Engineer: The target is the putative copper chaperone CopZ from Christensenella, or one domain of it: MHKIIKIEGMTCGHCAQRVETLLNQMENVSARVYLEQNAADVDVGAQVSDETLRAVVENAGFQVTSIE

The starting antibody Fv is: VH: EVKLEESGGGLVQPGGSMKLSCVASGFSFIVRQMNWVRQSPEKGLDWVAEISRLRPLHVTHYAESVKGRFTISRDDSKNSVYLQMNNLRPEDTGIYYCTPTDRHLMYWGQGTLVTVSA VL: DVVMTQTPLSLPVSLGDQASISCRSSQSDPELIGLILVHWFLQKPGQSPKLLIYKNSKRASGVPERFSGSGSGTDFTLKISRVEAEDLGVYFCSQRLLYTLTFGGGTKLEIK

Where does it sit?

Analyst: The heavy chain covers the target's sheet around Ile4, Tyr34, Asp41 and Asp43. The light chain follows the helical stretch from Gly13 to Gln25, and both approach Arg32. H: and L: mark the antibody's chains, each numbered sequentially, and unprefixed residues are the target's. All structures and changes in binding here are computed, not measured. Each variant is compared with the parent, the best design so far.

Engineer: Explain what L:Leu35Ala, L:Leu97Gln and L:Leu98Glu together do to binding.

Analyst: They impair predicted binding. L:Leu35 lies against Thr21, Leu22 and Gln25, while alanine reaches only Thr21. Glutamate at L:98 gives up leucine's packing on Gly13, Ala16, Gln17 and Val33, and L:97 is peripheral either way. Thinner helix coverage may be the cost, though no single substitution can be blamed.

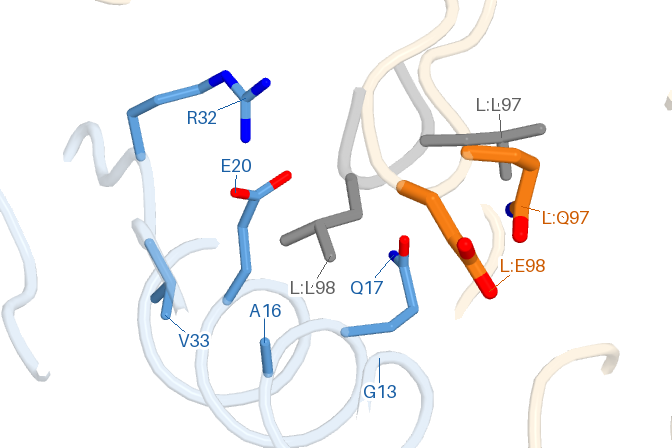
L:Leu98Glu and L:Leu97Gln near Gln17, Arg32 and Val33, with old side chains gray, new ones orange and target residues blue. The close-ups each come from a single predicted structure, whose polar contacts are dashed; some don't hold up in repeat predictions, and the text doesn't count them.

Engineer: How would H:Leu57Asn change engagement?

Analyst: It strengthens modelled engagement and becomes the parent. Both side chains only graze Gln37 from CDR-H2, so direct contacts don't explain the gain. Asparagine may simply suit this loop position better.

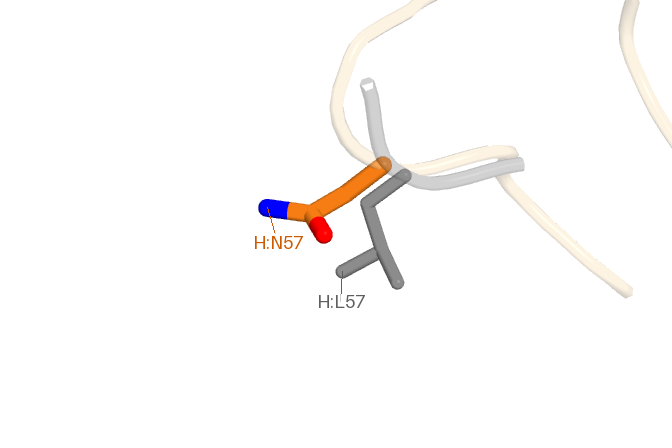
H:Leu57Asn, with no target residue close enough to draw.

Engineer: Does the variant with H:Arg103Gly and L:Arg96Tyr bind less well than the parent?

Analyst: Yes, far less well in the prediction. Glycine loses the salt bridge from H:103 to Asp43 and may loosen CDR-H3. Tyrosine at L:96 removes a positive charge beside Arg32 and rests on Glu20 and Arg32, which sounds helpful, but L:Leu37 also leaves Asn24 and Gln25. Either substitution could be responsible.

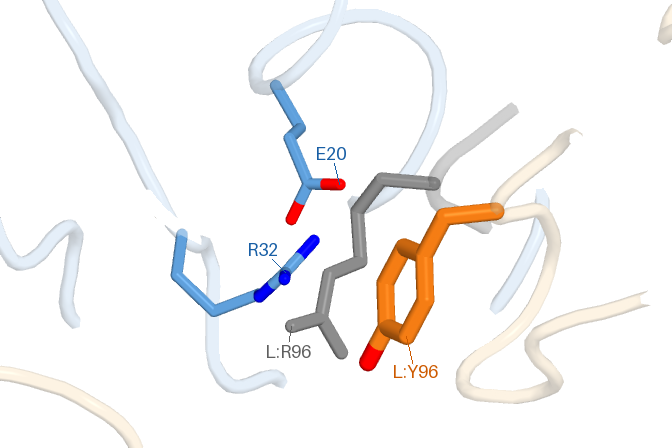
L:Arg96Tyr beside Glu20 and Arg32.

Engineer: What do H:Asp102Asn and L:Leu97Gln do to binding?

Analyst: They enhance predicted binding, and both carry forward. H:Asp102 puts a negative charge near Asp43, and asparagine keeps a similar shape without the likely repulsion. L:Gln97 loses a backbone hydrogen bond to Arg32 and only brushes the target. Charge relief is a plausible explanation, though the pair isn't separated.

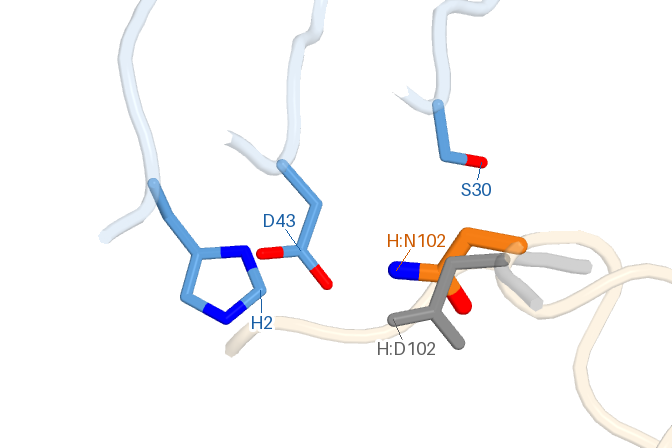
H:Asp102Asn near His2, Ser30 and Asp43.

Engineer: How would H:Glu50Val, H:Val59Ile and L:Leu32His change engagement?

Analyst: They greatly weaken modelled engagement. H:Glu50 forms a salt bridge with Arg32 and a hydrogen bond to Tyr34, neither of which valine can make. Histidine at L:32 loses leucine's hold on His14, Gln17 and Arg18, while H:Ile59 keeps valine's partners. Losing contacts on both sheet and helix probably accounts for the drop.

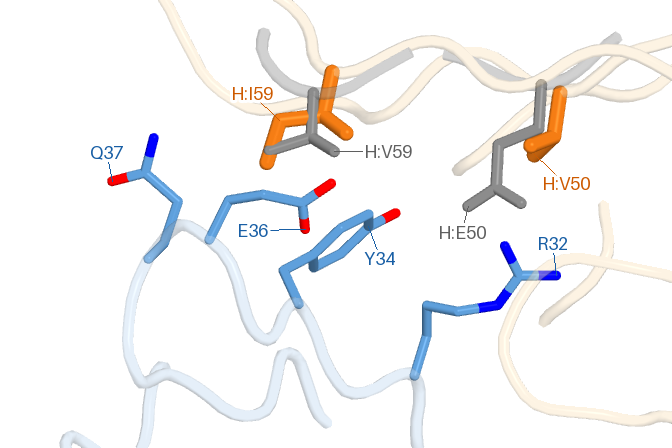
H:Val59Ile and H:Glu50Val with Arg32, Tyr34, Glu36 and Gln37.

Engineer: Does the H:Arg55Lys and L:Leu37Val variant bind less well?

Analyst: Yes, it is expected to bind much less well. Neither residue at H:55 has a lasting target contact. L:Leu37 rests on Asn24 and Gln25, which the shorter valine fails to reach, and L:Glu31 loses its salt bridge with Arg18. That points tentatively to a disturbed CDR-L1.

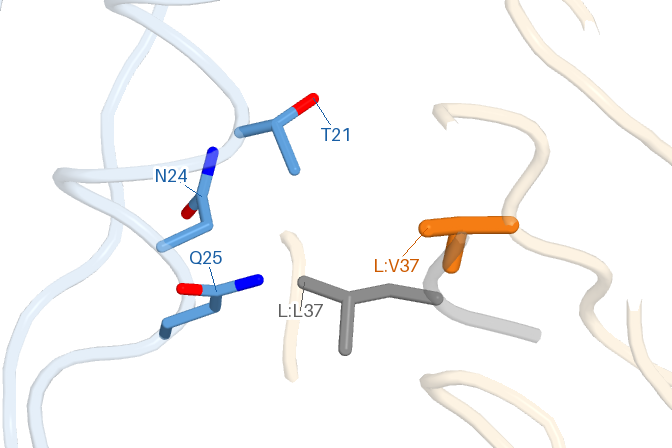
L:Leu37Val near Thr21, Asn24 and Gln25.

Engineer: Explain the effect of H:Leu54Asn with L:Asp29Asn.

Analyst: The pair impairs predicted binding. H:Leu54 covers Ile4, Tyr34 and Gln37, whereas polar asparagine makes no stable contact. L:29 keeps its hydrogen bond to His14 but loses its charge. Uncovering the hydrophobic sheet patch may matter, as may that lost charge.

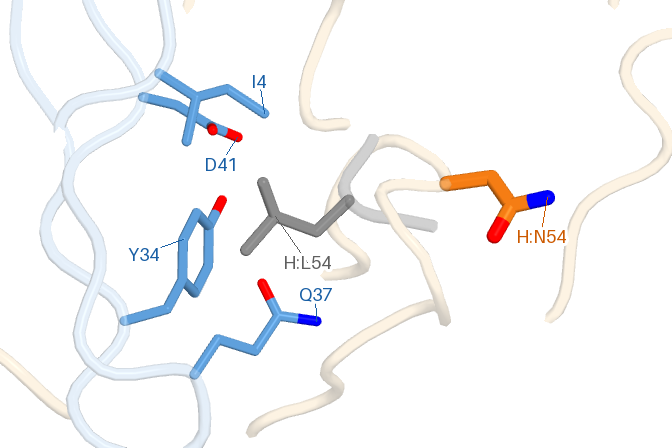
H:Leu54Asn with Ile4, Tyr34, Gln37 and Asp41.

Engineer: How would L:Asp29Arg alone change engagement?

Analyst: It weakens engagement in the model. Arginine retains the hydrogen bond to His14 and even packs against it, but L:Glu31 loses its own contact there, and H:Glu50 no longer hydrogen-bonds to Tyr34. An acid may fit better near His14 and the positively charged Arg18.

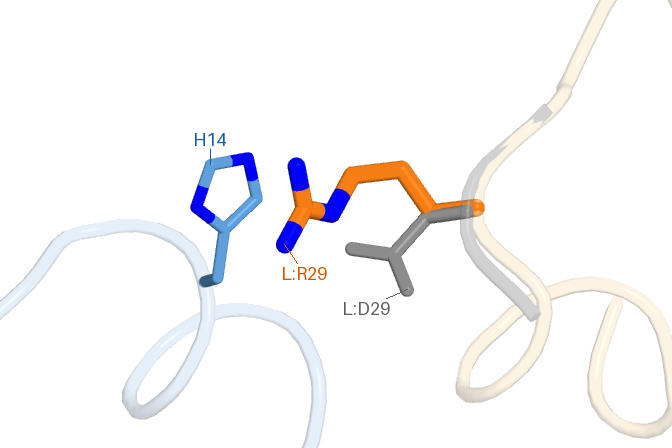
L:Asp29Arg beside His14.

Engineer: Does the variant with H:Ser52Lys, H:Leu54Asp and L:Leu37Lys bind less well?

Analyst: Yes, the prediction is far worse, and its placement is too uncertain to describe new contacts. In the parent, H:Ser52 sits against Tyr34, H:Leu54 covers the sheet patch and L:Leu37 meets Asn24 and Gln25. Putting charges into all three contacts could be too disruptive.

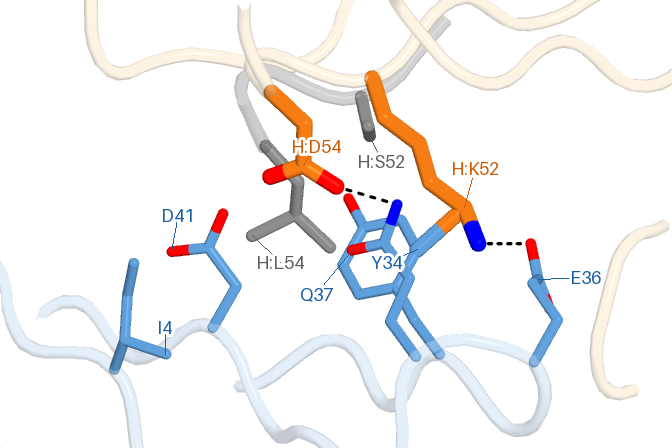
H:Leu54Asp and H:Ser52Lys with Ile4, Tyr34, Glu36, Gln37 and Asp41.

Engineer: What do H:Pro56Leu and H:Arg103Ile do to binding?

Analyst: They enhance predicted binding and enter the parent. Proline has no persistent contact, but H:Leu56 spreads over Ile4, Tyr34, Gln37 and Asp41, taking over from H:Leu54. H:Arg55 now forms a salt bridge with Glu68. H:Ile103 only skims Ser30 and gives up the bridge to Asp43, so that bridge is dispensable here. The rearranged CDR-H2 is the likelier source of the gain.

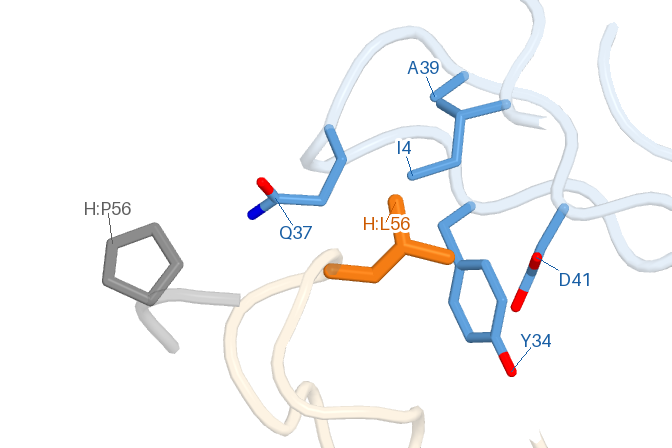
H:Pro56Leu with Ile4, Tyr34, Gln37, Ala39 and Asp41, the old binder laid onto the new pose.

Engineer: How would H:Arg32Lys and L:Leu37Lys change engagement?

Analyst: They sharply weaken modelled engagement. H:Lys32 preserves arginine's salt bridge with Asp43 and adds contact with His2. L:Lys37 keeps Gln25 but loses Asn24, and L:Leu35 loses its backbone hydrogen bond to Gln25. Suspicion falls on L:37, where a flexible, charged side chain may fit poorly.

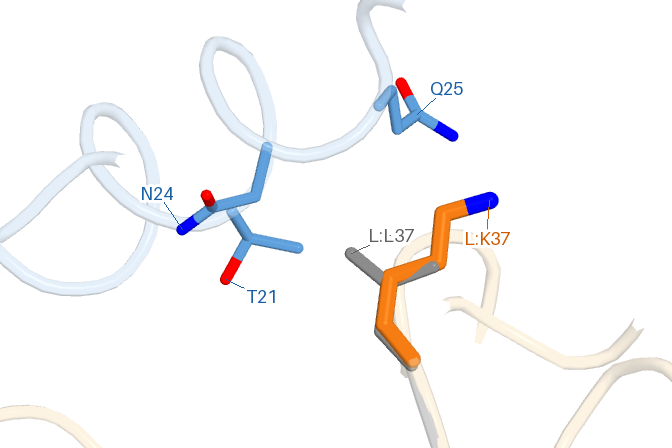
L:Leu37Lys near Thr21, Asn24 and Gln25.

Engineer: Does the H:Leu56Pro and L:Arg96Tyr variant bind less well?

Analyst: Yes, much less well by prediction. Proline surrenders all of H:Leu56's packing, and H:Leu54 returns to Tyr34 and Gln37. L:Tyr96 lies against Arg32 without arginine's like charge. The result fits a role for H:Leu56, but L:Arg96Tyr appears in an earlier large loss too and may share the blame.

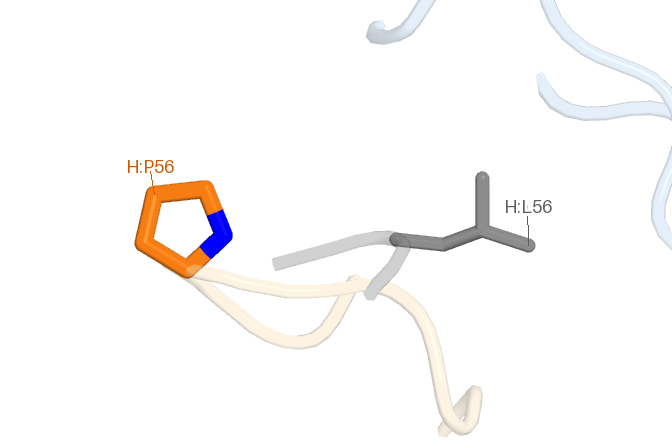
H:Leu56Pro, with the old binder laid onto the new pose and no target residue close enough to draw.

Engineer: Explain what H:Ser28Thr, H:Arg32Tyr and H:Arg53Ser do to binding.

Analyst: They enhance predicted binding, and all three are kept. H:32 trades its salt bridge with Asp43 for aromatic packing on His2. H:Ser53 gives up arginine's contact with Ile4 and bridge to Asp41, and H:28 stays off the target. Meanwhile H:Val31 gains a backbone hydrogen bond to His2, H:Asn102 settles against Asp43, and H:His104 hydrogen-bonds to the Asn28 backbone. A closer fit along the sheet may outweigh the lost charge pairs.

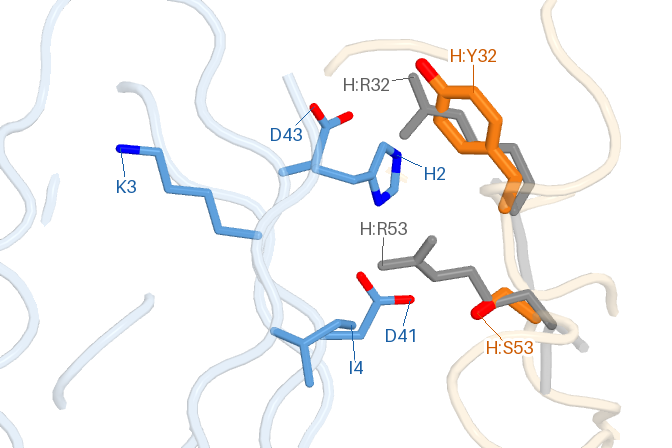
H:Arg53Ser and H:Arg32Tyr with His2, Ile4, Asp41 and Asp43.

Engineer: How would L:Leu98Ala change engagement?

Analyst: It leaves modelled engagement about unchanged, and the parent stays. Alanine drops the packing on Gly13, Ala16, Gln17 and Val33, and the backbone hydrogen bond shifts from Arg32 to Gln17. The leucine apparently contributes less than its contacts suggest.

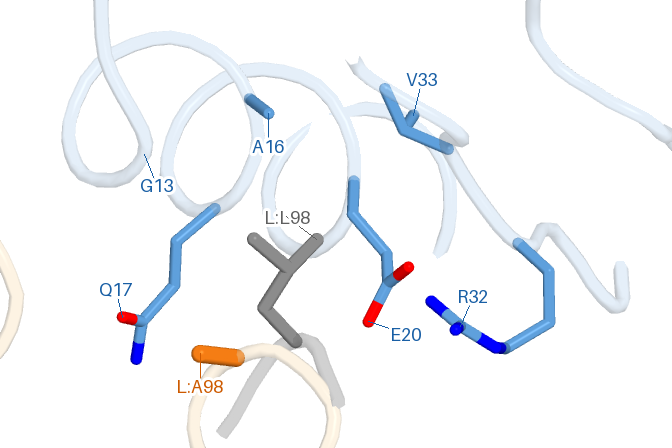
L:Leu98Ala near Gly13, Ala16, Gln17, Arg32 and Val33.

Engineer: Does the L:Leu37Tyr and L:Lys58Arg variant bind less well?

Analyst: Yes, it is predicted to bind less well. Tyrosine gains a hydrogen bond to Asn24 but loses Gln25, while L:Arg58 keeps lysine's salt bridge with Glu27. H:Ile103 also slips off Val29. The ring may fit less well than leucine, although its effect isn't isolated.

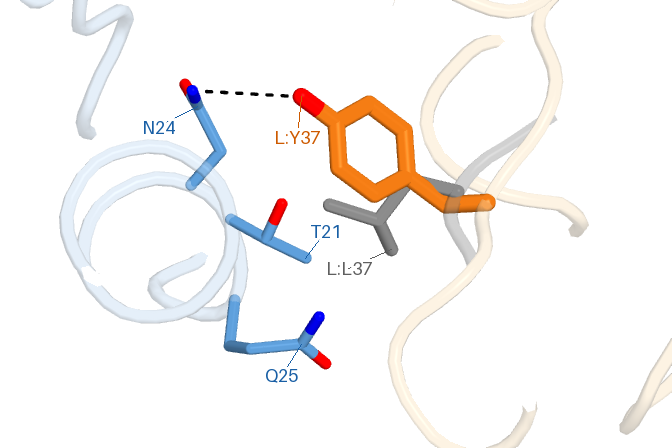
L:Leu37Tyr near Thr21, Asn24 and Gln25.

Engineer: Which design is best overall?

Analyst: The current parent: VH: EVKLEESGGGLVQPGGSMKLSCVASGFTFIVYQMNWVRQSPEKGLDWVAEISSLRLNHVTHYAESVKGRFTISRDDSKNSVYLQMNNLRPEDTGIYYCTPTNIHLMYWGQGTLVTVSA VL: DVVMTQTPLSLPVSLGDQASISCRSSQSDPELIGLILVHWFLQKPGQSPKLLIYKNSKRASGVPERFSGSGSGTDFTLKISRVEAEDLGVYFCSQRQLYTLTFGGGTKLEIK

It carries H:Ser28Thr, H:Arg32Tyr, H:Arg53Ser, H:Pro56Leu, H:Leu57Asn, H:Asp102Asn, H:Arg103Ile and L:Leu97Gln. Its predicted binding is far better than the starting design's, and the modelled interface is confident.

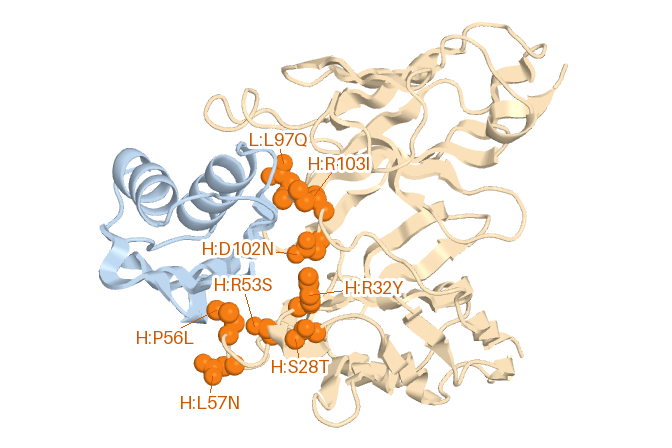
The final complex, with the target pale blue, the binder pale orange and side chains that differ from the start as orange spheres.

Engineer: What does this target want from a binder?

Analyst: On the sheet, the predictions favor hydrophobic cover over Ile4 and Tyr34, supplied by H:Leu56, and an acid at H:50 for Arg32 and Tyr34. They favor H:Tyr32 against His2, and polar H:Asn57 and H:Asn102, which end up hydrogen-bonded to Gln37 and Asp43. The salt bridges to Asp41 and Asp43 appear replaceable.

Along the helix, they favor leucines at L:32, L:35 and especially L:37, with L:Asp29 and L:Glu31 facing His14 and Arg18. L:98 tolerates alanine.

They argue against an acid beside Asp43, arginine at L:29, tyrosine at L:96, and shorter, charged or aromatic replacements for L:Leu37. Most of these preferences come from combined substitutions, so they are firmer as a pattern than at any one position.